# Mutating a minibinder against NAD kinase

Target, NAD kinase from Rhodococcus jostii: MSGGSSGTQQREREILLVAHPGRAEITETARRVGKIFERAGIGLRVLVDEVDSTRIEPMDGMAADEFLVPGLEVTIVQAGPDAALGCEMVLVLGGDGTFLRAAELAQAASIPVLGINLGRIGFLAETEAEHLDEALAQVVRREYRIEHRMTLDVLVRVDDEIIERGWALNEASIENRSRLGVLEVVLEVDGRPVSAFGCDGVLISTPTGSTAYAFSAGGPVVWPELEALLVVPSNAHALFARPLVTSPNSLIAVETVAGSHDGLVFCDGRRTLELPAGARVEVVRGKEPVRWIRLDSAPFADRMVRKFELPVTGWRGRKP

Starting binder: SRKYYTQDEARVIFDAFQAMEELGGSRRAFEEYLRQNPEFARKLARVFRKNPGTGEWVARLLHD

Computed backbone of the complex, before any changes:
Amino acid sequence: MSGGSSGTQQREREILLVAHPGRAEITETARRVGKIFERAGIGLRVLVDEVDSTRIEPMDGMAADEFLVPGLEVTIVQAGPDAALGCEMVLVLGGDGTFLRAAELAQAASIPVLGINLGRIGFLAETEAEHLDEALAQVVRREYRIEHRMTLDVLVRVDDEIIERGWALNEASIENRSRLGVLEVVLEVDGRPVSAFGCDGVLISTPTGSTAYAFSAGGPVVWPELEALLVVPSNAHALFARPLVTSPNSLIAVETVAGSHDGLVFCDGRRTLELPAGARVEVVRGKEPVRWIRLDSAPFADRMVRKFELPVTGWRGRKP
Amino acid sequence: SRKYYTQDEARVIFDAFQAMEELGGSRRAFEEYLRQNPEFARKLARVFRKNPGTGEWVARLLHD
Repeated sequence: MSGGSSGTQQREREILLVAHPGRAEITETARRVGKIFERAGIGLRVLVDEVDSTRIEPMDGMAADEFLVPGLEVTIVQAGPDAALGCEMVLVLGGDGTFLRAAELAQAASIPVLGINLGRIGFLAETEAEHLDEALAQVVRREYRIEHRMTLDVLVRVDDEIIERGWALNEASIENRSRLGVLEVVLEVDGRPVSAFGCDGVLISTPTGSTAYAFSAGGPVVWPELEALLVVPSNAHALFARPLVTSPNSLIAVETVAGSHDGLVFCDGRRTLELPAGARVEVVRGKEPVRWIRLDSAPFADRMVRKFELPVTGWRGRKP
Repeated sequence: SRKYYTQDEARVIFDAFQAMEELGGSRRAFEEYLRQNPEFARKLARVFRKNPGTGEWVARLLHD
């Protein structure tokens, strides 16, 4: 016979919902998700700042947790590294920016992420809103698989000392703090200088990130199932500064040349690292991939055809 | 350190790449530039002697 603690053998399912609040369409979709999960015995967790951004004082006799998703029992948590602990997944309702926030939370809890696009142009969502009910049914039945998307680990080094650490799903962007100055860099691959130039910045990207900032900066699209590192100078002042695609096992380093202002490293546009003048940025394949939930979605090429025209149009409107 | 370039070494490497670009990527022209700028050539050679795996390409130019 099992001991008196056998209740720990059946785990309650709980899912963190991350959505960009402030649109009625998103709020109604979140309610629908919550009702489906409640009927299936899946707990819904939400972030307090999503509740706060739609803040309406609770009516008398109504529990505080009901005003975002009326009539549903939800768990409200603070955003941060503990937000997604114990959840089965992070479910994202929104575009790529919302997905990147959700991936940050999921990574801290070592759980997978599922993106559902609500009609915005993006590349990170697994499925579109018109297939929401089908996607939720697959989640309820656990009919999904987990694919790994490579990440970047980022170090900022002064002499031999690591002073900052970060990670990225899409890219690490190395930029001058002032944004008005020119960043002077030596780009290294596997310990060897391969170019040096003045620029607005240098992007080191994953294949997943090749359709994001790296694309706008003139880099190639790289299919997400490939493993590689992509290096894209941003507005480089050099004839020979071209994008590079390297082995996923390479060490990419960007050495900033002394005499300029301090810089910054932006990881997915979210996590900011300090980059003192003369510091060195090192980027390698991250040891922790993002766990990406796959449903029976369309191939990447189909998504690219549907969404590529907007980035290409904006890209062509920019002078070199 | 032998693992990493100092700021002075990084400046020398940067200036070498800038000079190569101004010379149209011509190795012959860069070699001539180094002959005309012996102090810079010595600094560059010292950088690559300290870090031989990273300077083999340029060191060959200096040796000719």

The site consists mainly of target strands, including Val186 and Pro193 through Phe197, with neighbouring loops. The 64-residue binder meets it chiefly through helix 1; all higher residue numbers here belong to the target. Every structure and binding effect below is predicted by computation, not measured.

Each design is compared with the baseline, the best so far, and its mutations carry forward only where stated.

## Arginine in place of Lys3, glutamate in place of Arg11

Loop residue Lys3 has no lasting target contact, while Arg11 in helix 1 forms a salt bridge with Glu184. What does changing both do?

Result: The design is about level by the score, but cannot be placed reliably on the target, so contacts cannot explain the tie.

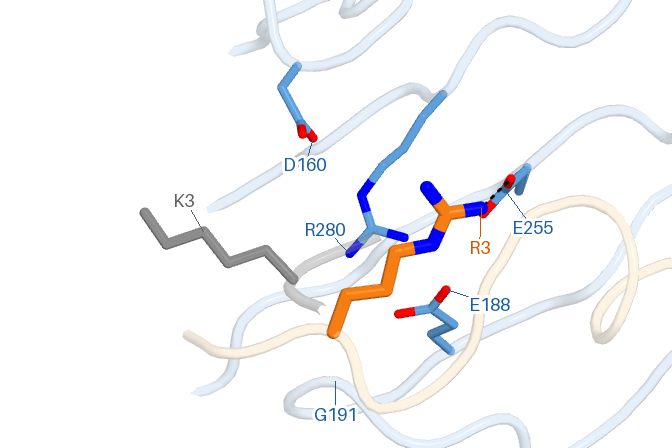
Arginine (orange) in place of Lys3 (gray), with target Asp160 and Glu188 (blue). Each close-up shows one of several predicted models, with close polar atoms joined by dashes; only those that persist from model to model count as bonds in the text.

## Arginine in place of Ala10

Ala10 in helix 1 only grazes target Val186 and Val257. How does a long, positive side chain fare?

Result: It is superior by the score and becomes the baseline. Arg10 forms a salt bridge with Glu255 and hydrogen bonds to the backbones of Thr256, Gly278 and Ala279, probably exploiting polar groups beyond alanine's reach.

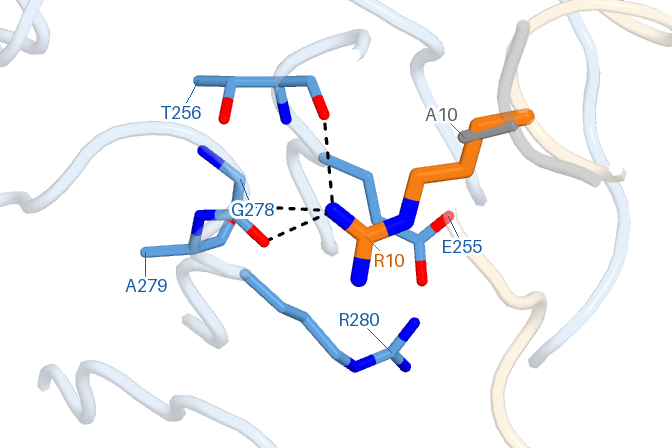
Arginine in place of Ala10, with target Glu255, Thr256, Gly278 and Ala279.

## Lysine in place of Arg10

Arg10 engages Glu255 and nearby target backbone. What happens with another positive residue?

Result: Binding is less likely, by the model. Lysine keeps the salt bridge but loses the Ala279 hydrogen bond, suggesting that arginine's branched tip contributes more than charge.

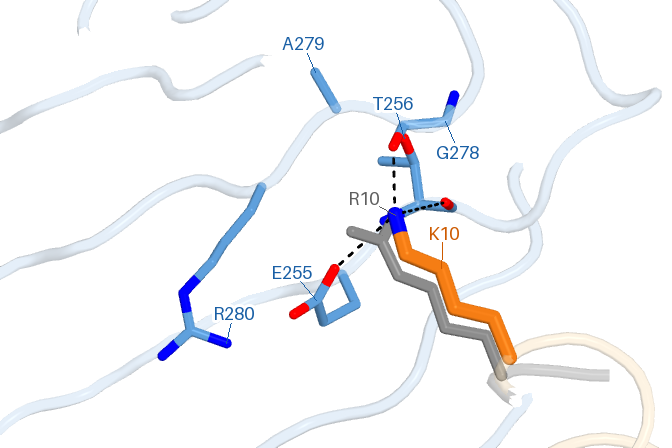
Lysine in place of Arg10, with target Glu255 and Ala279.

## Tyrosine in place of Arg10, leucine in place of Phe17

Arg10 pairs with Glu255, and Phe17, further along helix 1, covers target Pro193 through Ala196. How do their replacements compare?

Result: The design is far inferior by the score and has no dependable placement. Lost polar bonds, reduced packing or both could be responsible.

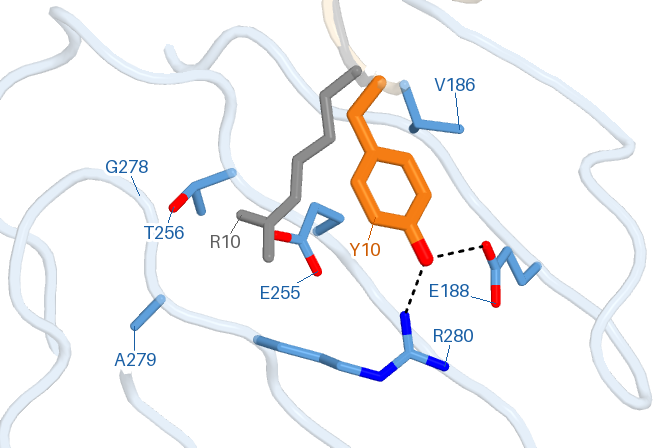
Tyrosine in place of Arg10, with target Val186, Glu188 and Glu255.

## Lysine in place of Tyr4, phenylalanine in place of Gly24

Tyr4 lies against target Arg157, Asp160 and Arg280, hydrogen bonding to Arg157; Gly24 skims Phe240. What follows from these loop mutations?

Result: By the model, binding is much less likely, and the binder's position is uncertain. Lysine might repel the arginines, or phenylalanine might strain a loop that needs glycine's flexibility.

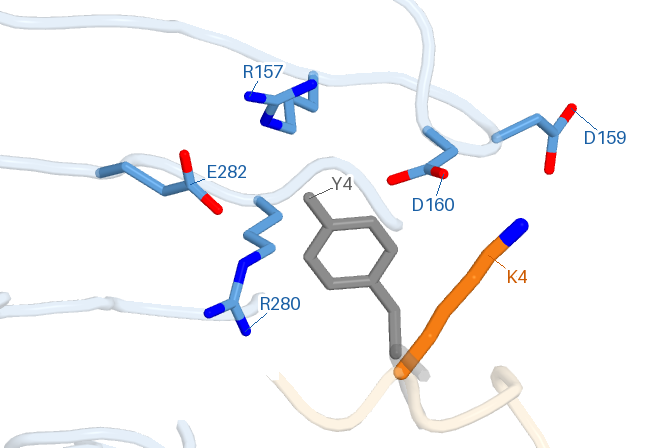
Lysine in place of Tyr4, with target Arg157, Asp160 and Arg280.

## Histidine in place of Arg10, tryptophan in place of Gln18

Arg10 reaches Glu255, while Gln18 in helix 1 hydrogen bonds to the backbone of Ala196. What do rings do here?

Result: This design is greatly inferior by the score, with no trustworthy arrangement. Histidine may be too short or tryptophan too bulky; their effects cannot be separated.

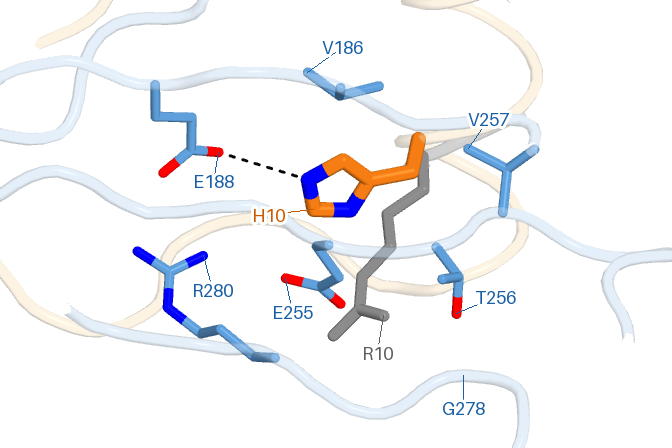
Histidine in place of Arg10, with target Glu255 and Thr256.

## Threonine in place of Phe14

Phe14 in helix 1 nestles among target Glu184, Ala196, Phe197 and Val257. How does a small, polar residue compare?

Result: It makes binding far less likely, by the model, and no clear placement emerges. This lone mutation suggests that the ring is a packing anchor.

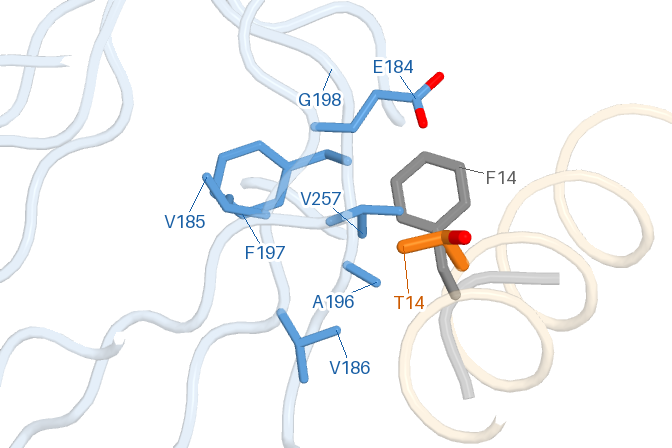
Threonine in place of Phe14, with target Glu184, Ala196, Phe197 and Val257.

## Phenylalanine in place of Arg10

What happens when a nonpolar ring replaces the arginine bonded to Glu255 and the target backbone?

Result: The score is essentially unchanged, and Arg10 stays. Phe10 rests against Val186, Glu188 and Glu255. Binder Gln7 gains a hydrogen bond to Glu255, Phe17 and Met20 reach Phe240, and Tyr4 leaves Arg157 and Asp160. The new contacts plausibly offset those lost.

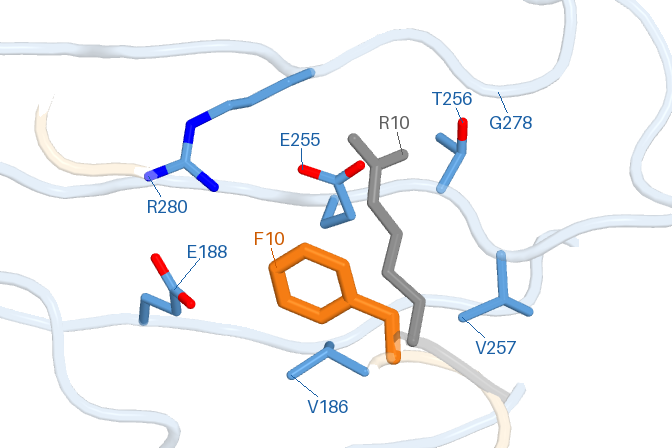
Phenylalanine in place of Arg10, with target Val186, Glu188 and Glu255.

## Phenylalanine in place of Tyr5, serine in place of Trp57

Loop residue Tyr5 touches target Glu188 and Pro193; Trp57 in helix 4 has no consistent target partner. What does trimming both do?

Result: The design is far superior by the score, and both mutations enter the baseline. Phe5 touches Pro193, and Ser57 hydrogen bonds to that proline's backbone. Binder Glu56 gains a salt bridge with Arg192, and Leu61 meets Phe240. Removing tryptophan may let helix 4 settle closer, though neither mutation is tested alone.

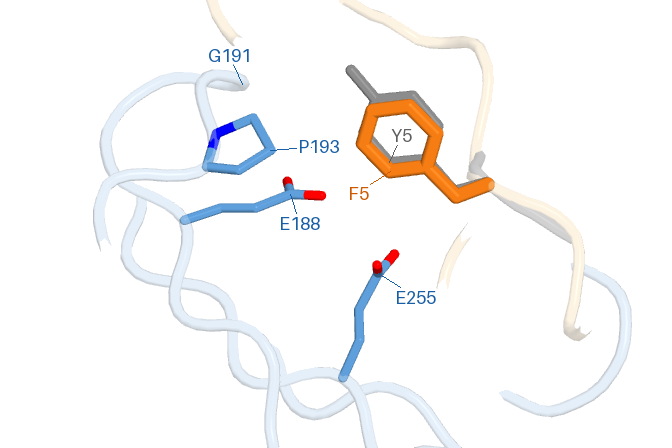
Phenylalanine in place of Tyr5, with target Glu188 and Pro193.

## Histidine in place of Phe17, valine in place of Glu21

Phe17 spans Pro193 through Ala196. Glu21 in helix 1 touches Ala238 and Leu239, bonding to the latter's backbone. How does this exchange fare?

Result: Binding becomes much less likely, by the model. His17 loses Pro193 and Val194, while Val21 touches His237 through Leu239 without the hydrogen bond. Either loss could matter.

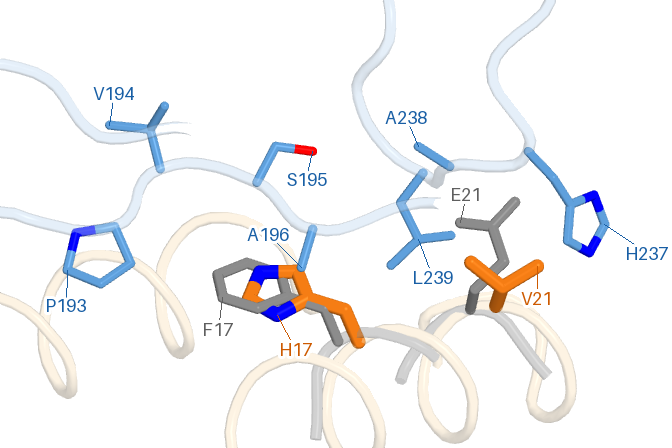
Histidine and valine in place of Phe17 and Glu21, with target Pro193, Ala196 and Leu239.

## Histidine in place of Asn51, phenylalanine in place of Thr54

Loop residue Asn51 hydrogen bonds to the backbone of Gly191, and Thr54 in helix 4 touches Pro193. What do larger residues do?

Result: They are inferior by the score. Phe54 keeps Pro193, but His51 has no stable target contact. Binder Phe5 gains Glu255, and Glu21 replaces Leu61 against Phe240. The missing hydrogen bond may outweigh any added packing.

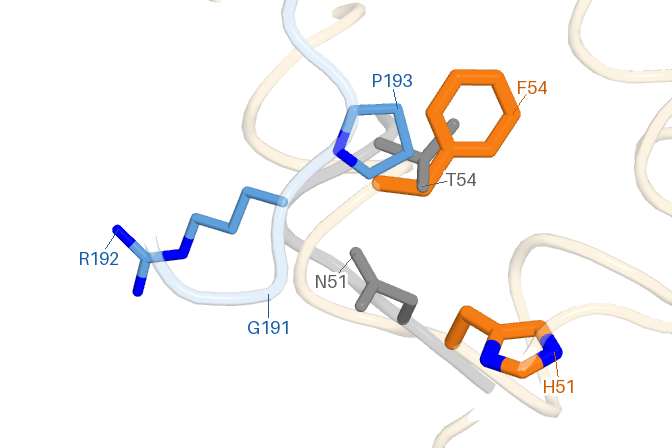
Histidine and phenylalanine in place of Asn51 and Thr54, with target Gly191 through Pro193.

## Glutamate in place of Thr54, aspartate in place of Glu56

Thr54 meets Pro193, and Glu56 pairs with Arg192. How does a more acidic helix 4 compare?

Result: By the score, it is markedly inferior. Glu54 touches Arg192 instead of Pro193, Asp56 makes no salt bridge, and Leu61 leaves Phe240. Aspartate may be too short, or glutamate unsuited to the nonpolar proline.

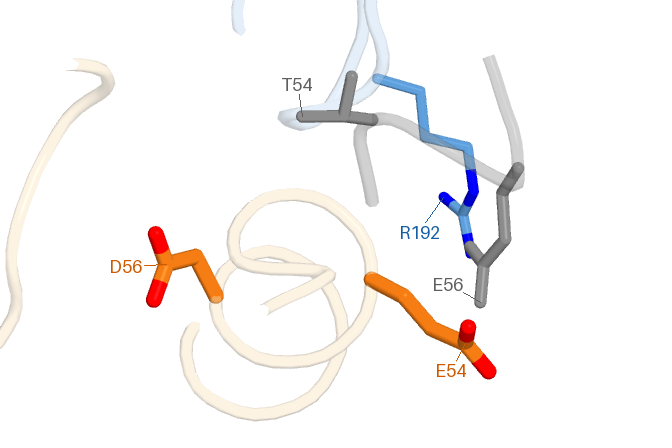
Glutamate and aspartate in place of Thr54 and Glu56, with target Arg192 and the old binder overlaid on the new pose.

## Phenylalanine in place of Thr54, glutamine in place of Leu61

In helix 4, Thr54 contacts Pro193 and Leu61 contacts Phe240. What does this pairing do?

Result: The design is more likely to bind, by the model, and becomes the baseline. Phe54 lies against Pro193, Gln61 hydrogen bonds to the backbone of Val194, and binder Glu21 gains Phe240. Since Phe54 also appears in an inferior design, the glutamine bond is a plausible contributor, but its effect is not isolated.

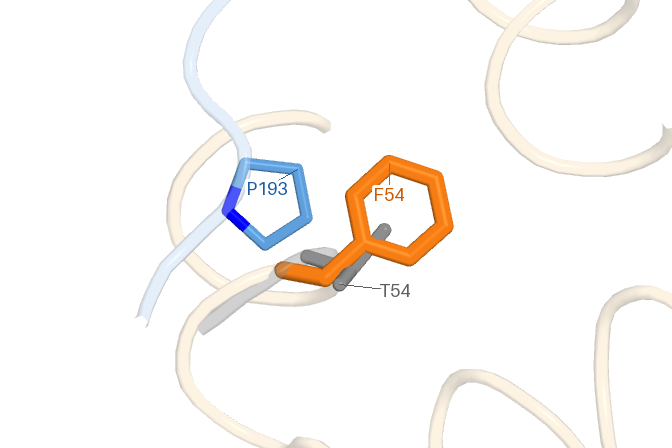
Phenylalanine in place of Thr54, with target Pro193.

## Methionine in place of Gln18

Gln18 bonds to the backbone of Ala196. How does a nonpolar residue of similar length fare?

Result: It is inferior by the score. Met18 merely brushes Ala196 and Phe197, apparently too little to repay the lost hydrogen bond.

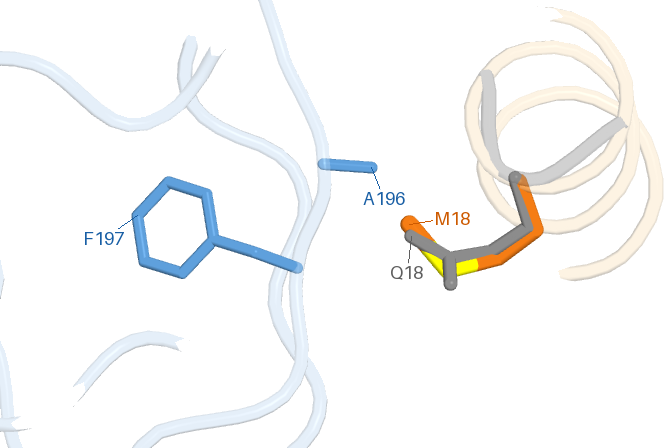
Methionine in place of Gln18, with target Ala196 and Phe197.

## Leucine in place of Gln7, arginine in place of Phe54

Gln7 in helix 1 hydrogen bonds to the backbones of Thr256, Ala258 and Gly278; Phe54 covers Pro193. What follows from replacing them?

Result: By the model, the design is far less likely to bind. Leu7 only contacts Gly278. Arg54 bonds to Glu188 and the Gly191 backbone but approaches positive Arg280. Binder Arg10, Asn51 and Glu56 lose their bonds to Ala279, Gly191 and Arg192, respectively. These losses and the repulsion probably outweigh the gains.

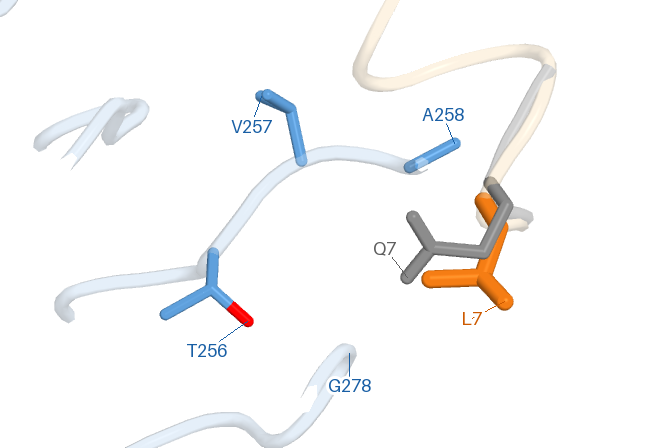
Leucine in place of Gln7, with target Thr256, Ala258 and Gly278.

## Arginine in place of Ile13, tryptophan in place of Phe14

Ile13 in helix 1 touches Val186 and Pro193, and Phe14 sits against Phe197 and its neighbours. What does extra bulk do?

Result: The design is far inferior by the score, and its placement is unresolved. Buried charge or crowding could each disrupt this nonpolar centre.

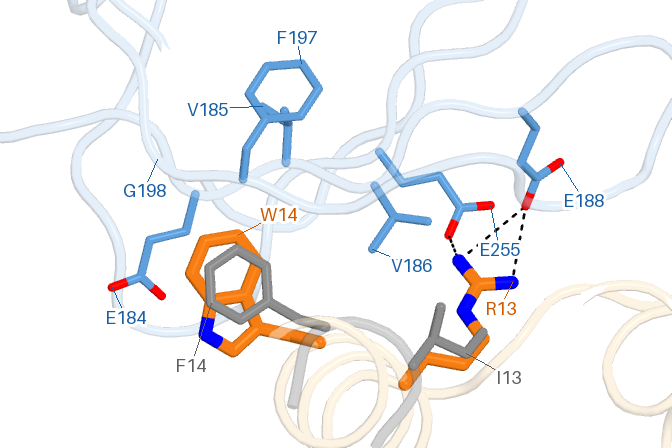
Arginine and tryptophan in place of Ile13 and Phe14, with target Val186 and Phe197.

## What the target wants

The best design, far superior to the start by the score: SRKYFTQDERRVIFDAFQAMEELGGSRRAFEEYLRQNPEFARKLARVFRKNPGFGESVARQLHD

It carries Phe5, Arg10, Phe54, Ser57 and Gln61, and its interface is predicted with confidence.

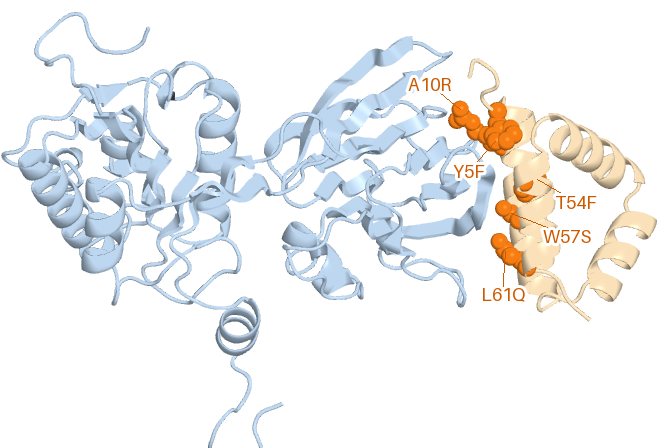
The final complex, with the target pale blue, the binder pale orange and the mutated side chains as orange spheres.

The predictions favor a nonpolar centre of binder Ile13, Phe14 and Phe17, flanked by aromatic residues at positions 4 and 5. Around it, they favor side chains that hydrogen bond to target backbone: Gln7, Arg10, Gln18, Glu21, Asn51, Ser57 and Gln61. Helix 4 also offers Phe54 to Pro193 and Glu56 to Arg192. At position 10, arginine outranks lysine, although phenylalanine roughly matches it.

Single mutations argue against a small, polar residue at 14 or giving up the hydrogen bond at 18. Paired mutations suggest, less certainly, avoiding charge at 4, 13 or 54, a bulky residue at 57, a shorter acid at 56, and replacement of Gln7 or Phe17.